# Substitutions in a nanobody against a SUKH-3 immunity protein

An arginine, long and positively charged, sits in a proline-rich loop of the target, the SUKH-3 immunity protein of a toxin-antitoxin system from Actinomycetes. The binder is a nanobody of 122 residues.

Target sequence: MNSTMTLSDLTALSGLEVFDYLDTEMSIPVVDGLQAQGDLLVTPADILPMVTSYPNTRPEPVSRAGIELLRSAAGGNPHSLVSEAGHCMWMAHVIDPRGLALGILDTDVVAYLIHPEHGATGIAPGRYVIGRQQEFDMTVRRTPPAWTTSDSLWGSGRLVAD

Starting nanobody: QVQLQESGGGLVQAGGSLRLSCAVSGSSNYLDYTDWYRQAPGKQRELVASLDSFGSTNYADSVKGRFTITRDNAKNTVYLQMNSLKPEDTAVYYCHATFINLDEPDEDEEYWGQGTQVTVSS

In silico complex, binder last:
């Protein structure tokens, strides 16, 4: 496993972009254990034994093109999971009594978590729950999509007073 | 080549315990889940316990609370701990494994062990 991959190497590999203020020549740190990227926490799965997969669901192989894990409410800044080769599997259909887990990562190679604003971090081989921090969840999960509401959305802002 | 090496069967008195083992080897594909089935003489093969690689388990109603399926990832081995055994648990027990083909993810690969006899005397 090459632990010296730079942010520019990762953006070239995946086709995913980061903001230009980031130092793209810095080596991506690889962490074995608990880590965070923005609103996401990567937690060794043995610390969270209550997080399990739904029955009758299949994991998805992670590829160099990546899997989007979380996107901001504005829709522009996704956290994405990227891997080159090997057994790097993502189980998105999980049961979490806390309501925070996005899924379980099971990988025998380094997996990369990349975000346009936060850059990238590497996840050492292992099994991890990737999820949100509850007290700072800034997503608008409770706001219905515009196509599913009559016009209660308009009460949330004065954006369209006609 | 994929091999499923079963062990741990035998004769035991009712109320006793056994632990079956299934060592899985020989594939570069991703081991998705491992199951135990059993077949008593004159009966159809039935699912006993299932474990996927992410820790989800399922058990036949007849064994819930008595049997536990677990995995040792370091040995790539799945165990079936059988407690409070009853004569009706007597059967040949088969290990079964399913892999996700990493090159063709829509295709699963399945393999069976040769079986191990469990006999529970009253």
């Amino acid at each position: 496993m090459n632990s010296t991959m730079t942010l520019s190497d990762l953006t070239a590999l995946s086709g995913l972009e980061v903001f230009d203020y980031l130092d793209t020549e810095m080596s991506i740190p690889v962490v074995d254990g608990l880590q965070a990227q923005g609103d996401l926490l990567v937690t060794p799965a043995d610390i969270l034994p209550m997080v399990t997969s739904y029955p009758n669901t299949r994991p998805e192989p992670v590829s160099r093109a990546g899997i989007e894990l979380l996107r901001s409410a504005a829709g522009g800044n996704p956290h994405s999971l990227v891997s080159e080769a090997g057994h790097c599997m993502w189980m998105a259909h999980v049961i979490d009594p806390r309501g925070l887990a996005l899924g379980i990562l099971d990988t025998d190679v380094v997996a990369y978590l990349i975000h346009p604003e936060h850059g990238a971090t590497g996840i050492a081989p292992g099994r991890y729950v990737i999820g949100r921090q509850q007290e700072f969840d800034m997503t608008v999960r409770r706001t219905p999509p515009a196509w599913t509401t009559s016009d209660s959305l308009w009460g949330s802002g004065r954006l369209v007073a006609d | 080549q994929v091999q499923l090496q079963e062990s741990g069967g035998g004769l035991v008195q009712a109320g006793g315990s056994l632990r079956l083992s299934c060592a899985v080897s020989g594939s570069s594909n991703y081991l998705d889940y491992t199951d135990w089935y059993r077949q008593a003489p004159g009966k159809q093969r039935e699912l006993v316990a299932s474990l996927d690689s992410f820790g989800s388990t399922n058990y036949a109603d007849s064994v819930k609370g008595r049997f536990t399926i677990t995995r040792d990832n370091a040995k790539n081995t799945v165990y079936l701990q059988m407690n409070s055994l009853k004569p009706e648990d007597t059967a040949v027990y088969y290990c079964h494994a399913t892999f996700i083909n990493l090159d063709e993810p829509d295709e699963d690969e399945e393999y069976w062990g040769q079986g191990t006899q469990v006999t529970v005397s009253s």

All structures and effects here come from comparing computed models, and none is measured. Residues are numbered sequentially along each chain, without an antibody numbering scheme. Substitutions are always in the binder, and each mutant is compared with the parent, the best design so far. The starting nanobody has no reliably modelled position on the target.

## p.Phe54Trp + p.Leu102Tyr

Q: What do larger aromatic side chains in CDR2 and CDR3 do?

A: The pair is expected to hurt binding. Neither parent nor mutant docks convincingly, so the comparison is uncertain and no contact explains it.

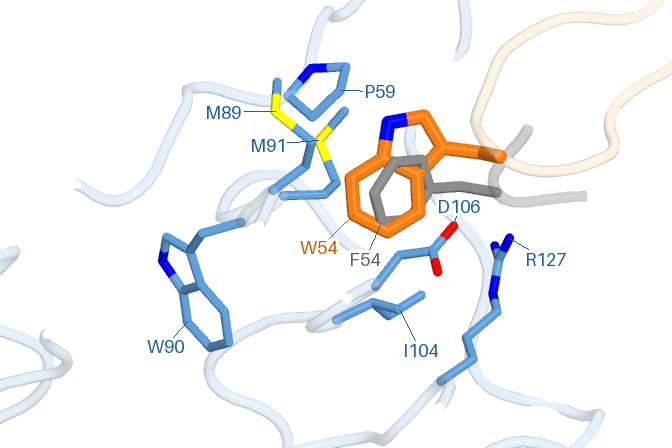
The p.Phe54Trp site near target Met89, Met91 and Ile104, with the old side chain gray, the new one orange and target residues blue. These views use one predicted model apiece and draw its polar contacts as dashes; the text follows the consensus of the predictions, so the two can differ.

## p.Asp52Ile + p.Phe54Trp

Q: What if the same tryptophan comes with a hydrophobic neighbor in CDR2?

A: This mutant is predicted to bind more weakly, again without a trustworthy pose. Both pairs share Trp54, but neither isolates its effect.

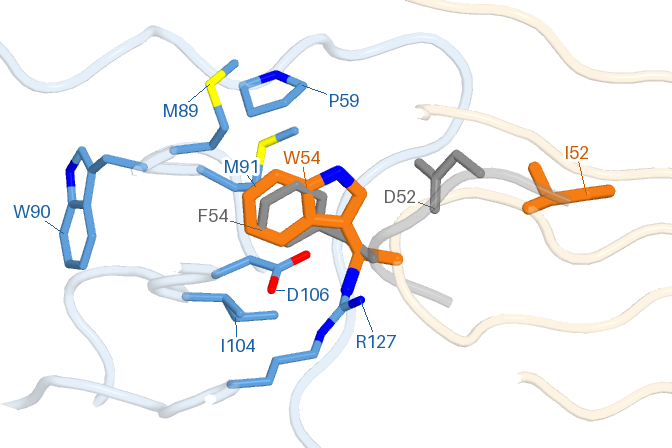
The p.Asp52Ile + p.Phe54Trp sites with target Pro59, Met89, Met91 and Arg127.

## p.Tyr30Lys

Q: How does a positive charge fare in place of this CDR1 ring?

A: A weaker binder is expected. Lysine trades a flat aromatic surface for a flexible chain, but the placement is too uncertain to show whether that matters.

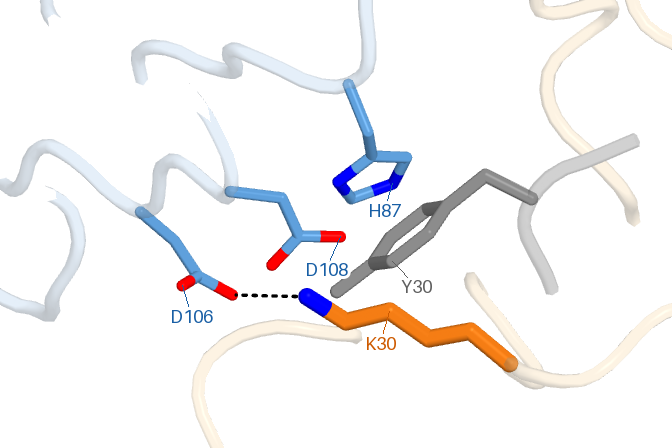
An overlay of p.Tyr30Lys near target His87, Asp106 and Asp108.

## p.Asn29Thr

Q: What about exchanging one small polar CDR1 residue for another?

A: The model predicts weaker binding. Threonine branches close to the backbone and could alter the loop, though no dependable structure supports that guess.

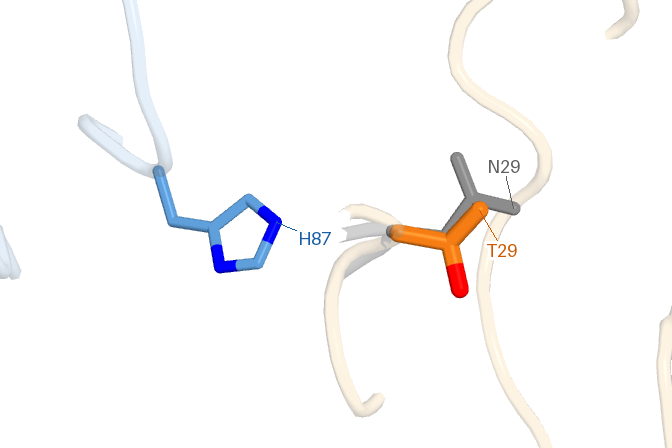
An overlay of p.Asn29Thr beside target His87.

## p.Tyr30Asp

Q: Does a negative charge suit position 30?

A: It is expected to hurt, with the docking still unresolved. Since both charges fare poorly, losing the tyrosine may matter more than the sign of the charge.

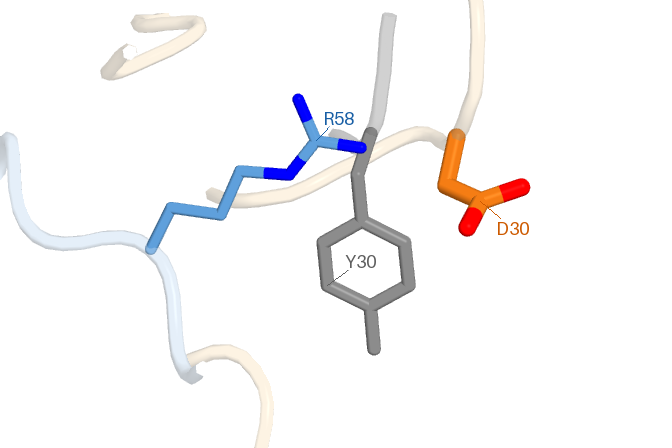
An overlay of p.Tyr30Asp near target Arg58.

## p.Tyr33Arg

Q: What happens when another CDR1 tyrosine becomes arginine?

A: The mutant is predicted to bind far more tightly and becomes the parent. A credible pose now appears, in which binder Arg33 just grazes target Asn56. So light a contact cannot explain so large a gain; removing the tyrosine may matter as much as adding the arginine.

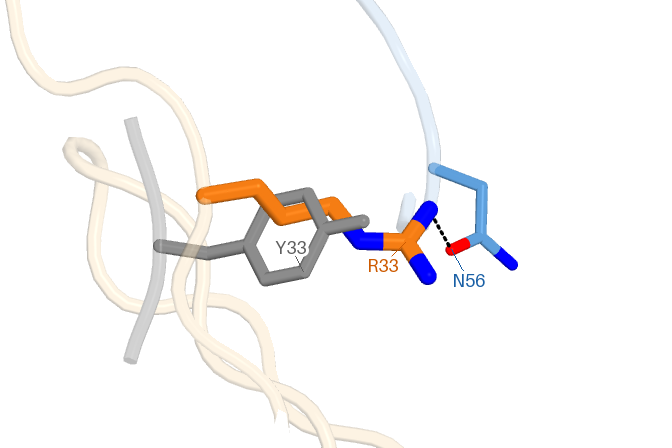
The p.Tyr33Arg site beside target Asn56.

## p.Tyr30His

Q: Can a smaller, more polar ring stand in for tyrosine?

A: Much weaker binding is predicted. In the parent, binder Tyr30 rests against target His87 and Met89, while the histidine mutant has no reliable pose. The broader tyrosine ring probably covers these two side chains better.

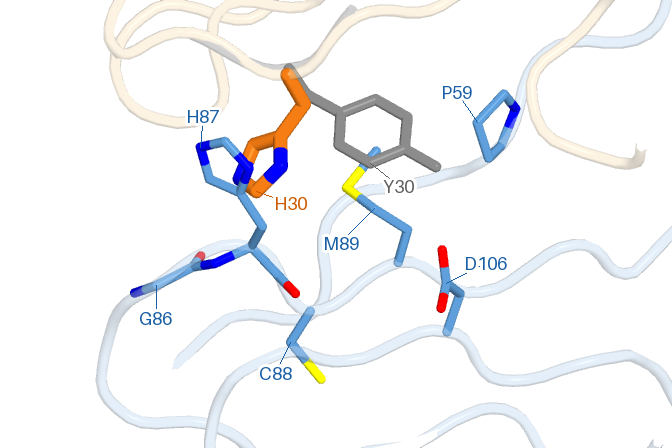
An overlay of p.Tyr30His with target His87, Met89 and Asp106.

## p.Ser56Ala

Q: What comes of removing a hydroxyl in CDR2?

A: This is expected to help, and Ala56 is carried forward. The binder's serine only brushes target Ser53, Tyr54 and Pro55, whereas alanine settles against Pro55. A methyl group plausibly suits the nonpolar proline ring better than a hydroxyl that needs a hydrogen-bond partner.

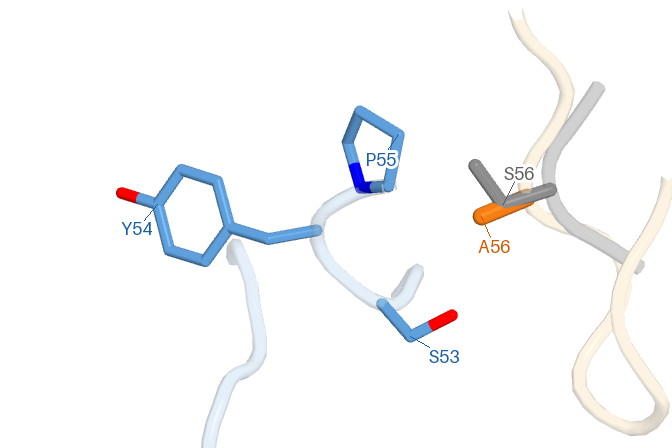
The p.Ser56Ala site with target Ser53, Tyr54 and Pro55.

## p.Tyr30Gly + p.Asp32Thr

Q: What if CDR1 gives up both a ring and a charge?

A: The mutant is expected to be a far weaker binder, and its placement becomes uncertain. In this parent, binder Tyr30 lies against target His87 and Met89 and hydrogen-bonds to target Asp106, while binder Asp32 skims target Arg58 and Pro59. Glycine cannot replace the ring's contacts, but threonine may share the blame.

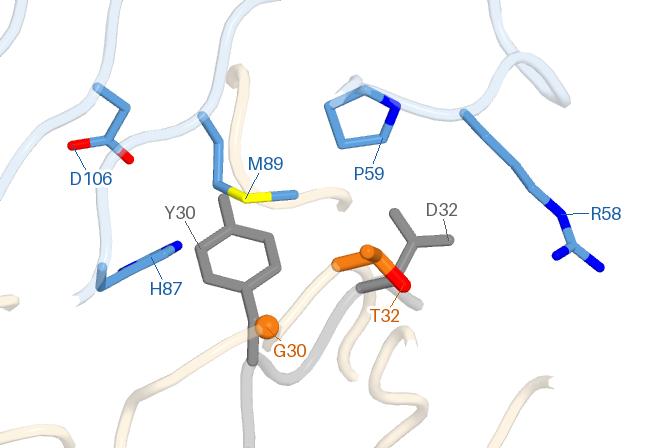
The p.Tyr30Gly + p.Asp32Thr sites with target Arg58, Pro59, His87 and Met89.

## p.Tyr30Val + p.Asn58Gln

Q: How does a short hydrophobe in CDR1 combine with a longer amide in CDR2?

A: The combination is expected to hurt badly, leaving no dependable pose. Valine lacks the reach and hydroxyl of binder Tyr30, while binder Asn58 has only a glancing contact with target Asn56 to lose. Position 30 is the likelier cause, though the two are not separated.

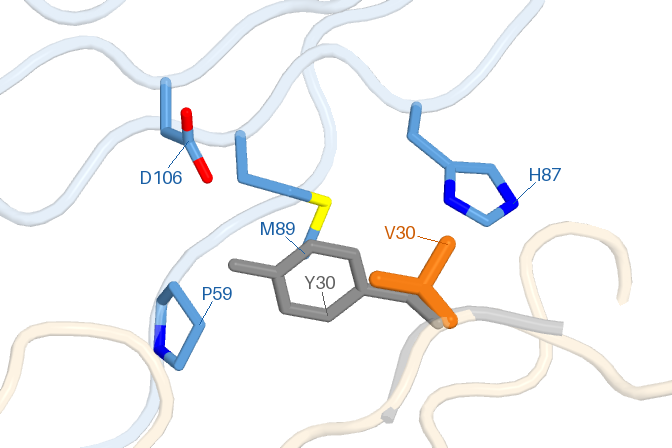
An overlay of p.Tyr30Val with target His87, Met89 and Asp106.

## p.Asp32Tyr + p.Asn58Lys

Q: What do a new ring in CDR1 and a positive charge in CDR2 bring?

A: Together they are predicted to tighten binding, and both enter the parent. Where binder Asp32 skims target Arg58 and Pro59, Tyr32 lies along Thr57, Arg58 and Pro59. Binder Lys58, like the asparagine, hardly reaches target Asn56, and binder Pro105 loses its contact with target Pro61. A flat ring suits arginine and proline surfaces, but the gain belongs to the pair.

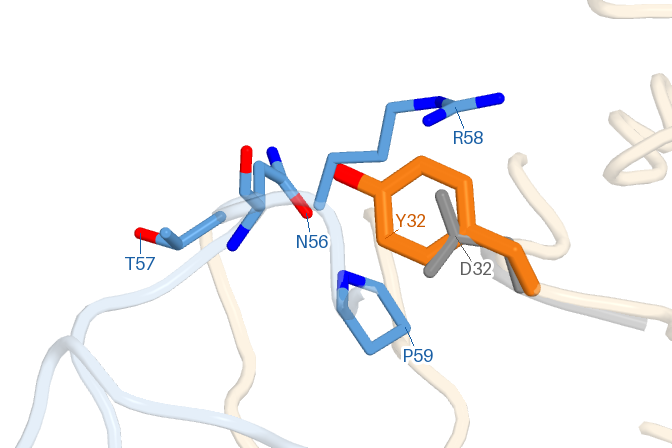
The p.Asp32Tyr site with target Asn56, Thr57, Arg58 and Pro59.

## p.Asp52Glu

Q: Does lengthening this CDR2 acid matter?

A: Predicted binding is about the same, so the parent stays. Either acid hydrogen-bonds to the backbone of target Asn56, and glutamate also leans on target Pro55. Binder Tyr32 gains a hydrogen bond to the backbone of target Thr57, and binder Pro105 regains target Pro61. These additions bring no net benefit, perhaps because a longer chain costs more to hold still.

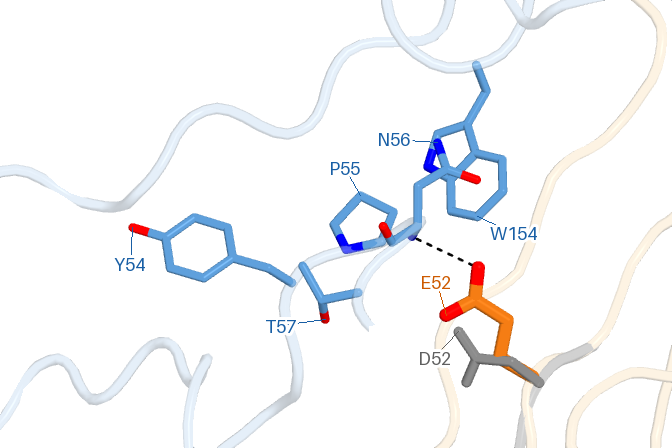
An overlay of p.Asp52Glu with target Pro55, Asn56 and Thr57.

## p.Ser50Ala + p.Phe54Leu

Q: What follows when CDR2 sheds a hydroxyl and an aromatic ring?

A: The mutant is predicted to bind more weakly. Binder Phe54 nestles among target Pro59, Met89, Met91, Ile104 and Asp106, and its backbone hydrogen-bonds to target Arg127. Leucine keeps only Met91 and Asp106.

Binder position 50 trades a faint contact with target Asn56 for packing against target Trp154. Binder Arg33 also reaches Trp154 and hydrogen-bonds to Asn56, and binder Tyr30 meets target Pro59. Poorer filling of the hydrophobic patch may outweigh these gains, although neither substitution is tested alone.

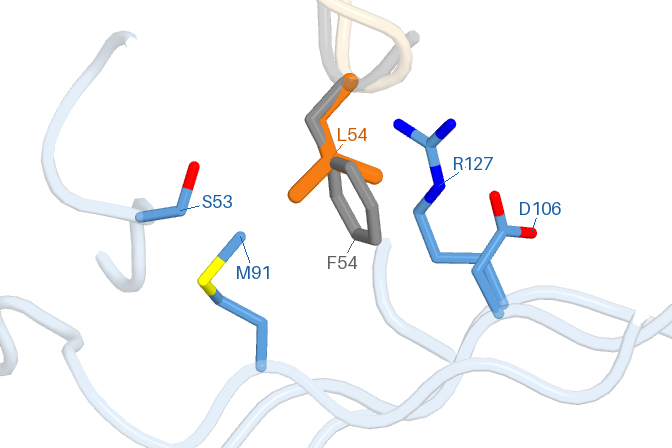
An overlay of p.Phe54Leu with target Met91, Asp106 and Arg127.

## p.Asp106Glu

Q: What does a longer acid do in CDR3?

A: It is expected to make little difference and is not kept. Binder Asp106 is only marginally in contact with target Arg58, and glutamate finds no steady partner. The position appears peripheral.

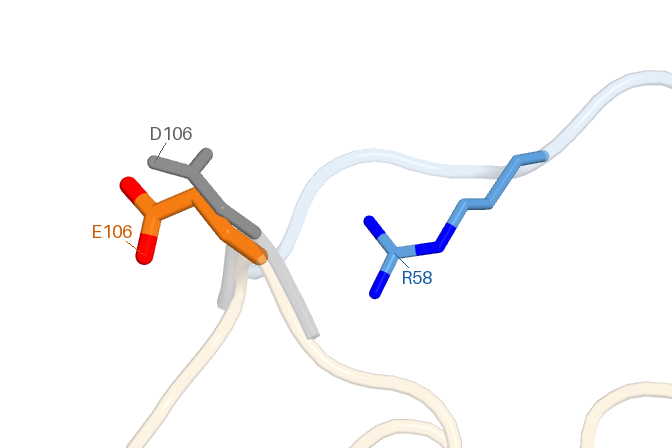
The binder's p.Asp106Glu site near target Arg58.

## p.Tyr32Leu

Q: Can an aliphatic side chain do the work of this CDR1 ring?

A: A much weaker binder is expected. Leucine keeps target Pro59 but loses Thr57 and Arg58, while binder Pro105 recovers target Pro61. This single substitution suggests that the position needs tyrosine's long, flat surface, beyond mere hydrophobicity.

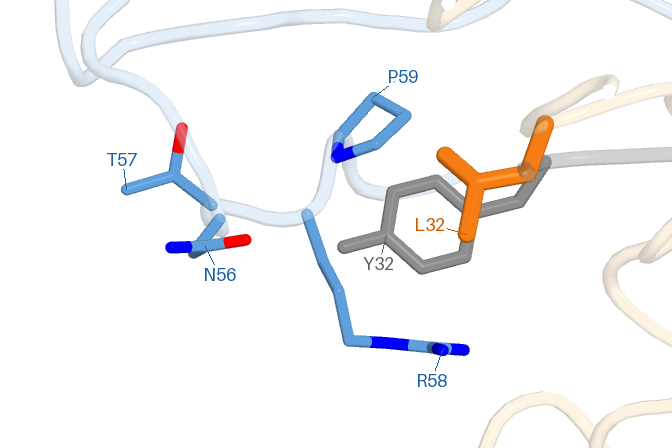
The p.Tyr32Leu site with target Thr57, Arg58 and Pro59.

## p.Tyr32Arg + p.Asp108Tyr

Q: What if CDR1 gains a positive charge while CDR3 loses a negative one?

A: Binding is predicted to be far weaker, with no credible pose. The mutant gives up both the packing of binder Tyr32 and the salt bridge from binder Asp108 to target Arg58. The new arginine might also repel Arg58. Either substitution could account for the loss.

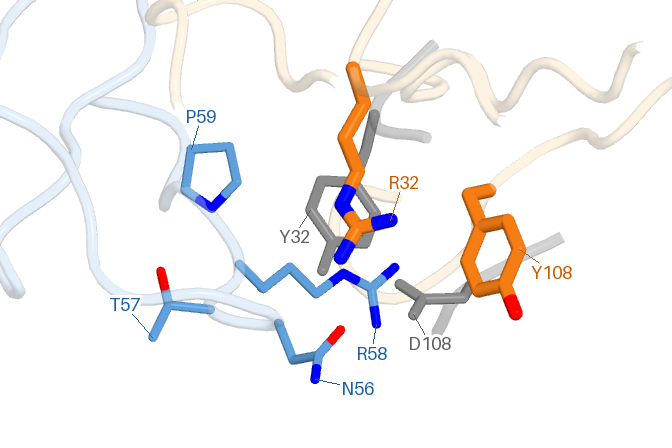
The p.Tyr32Arg + p.Asp108Tyr sites with target Thr57, Arg58 and Pro59.

## p.Tyr30Trp

Q: How does a larger ring fare at position 30?

A: It is expected to hurt greatly. Tryptophan keeps tyrosine's contacts with target His87 and Met89 and adds target Asp106. Binder Ile100 also gains target Met89, and binder Pro105 gains target Pro61. These contacts do not explain the loss, though the result fits a position tuned to tyrosine's particular shape.

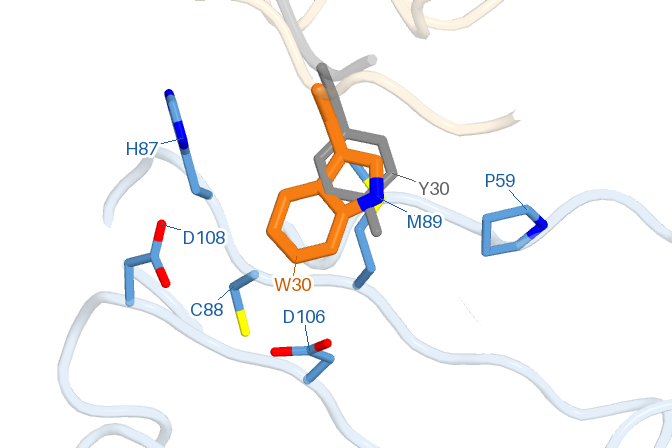
The p.Tyr30Trp site with target His87, Met89 and Asp106.

## The resulting design

The best design carries p.Asp32Tyr + p.Tyr33Arg + p.Ser56Ala + p.Asn58Lys. It is predicted to bind far more tightly than the starting nanobody, with moderate confidence in the modelled interface.

Final nanobody: QVQLQESGGGLVQAGGSLRLSCAVSGSSNYLYRTDWYRQAPGKQRELVASLDSFGATKYADSVKGRFTITRDNAKNTVYLQMNSLKPEDTAVYYCHATFINLDEPDEDEEYWGQGTQVTVSS

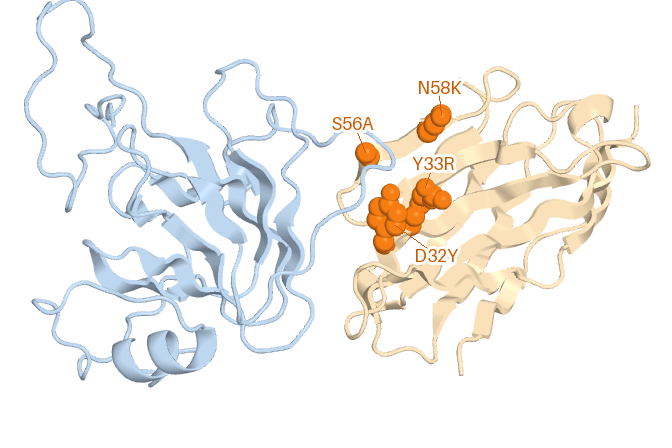
The whole final complex, with the target pale blue, the binder pale orange and the substituted side chains as orange spheres.

## What this target wants from a binder

The predictions favor three aromatic side chains on the binder: Tyr30 against target His87 and Met89, Tyr32 along target Thr57 to Pro59, and Phe54 on the patch around target Met89, Met91 and Ile104. The evidence for Phe54 is less direct, since it changes only in pairs.

Along the target's loop, they favor binder Arg33 beside Asn56 and a small nonpolar Ala56 against Pro55. Either acid serves at binder position 52, bonding to the backbone of target Asn56. Binder Lys58 has no demonstrated benefit of its own.

In CDR3, binder Asp108 forms a salt bridge with target Arg58, while binder Ile100 and Leu102 supply nonpolar contact at target Pro61. The binder's backbone adds hydrogen bonds from Ser28 to target His87, from Ser53 and Phe54 to target Arg127, and from Pro105 to target Arg58. Binder framework Arg71 lies near target Arg127, a possible repulsion that remains untested.

The predictions argue against replacing binder Tyr30, shrinking Tyr32 to leucine or restoring tyrosine at position 33, and more tentatively against resizing Phe54 or removing the charge of binder Asp108. They favor side chains that fit each patch, and extra contacts alone are no guide to that fit.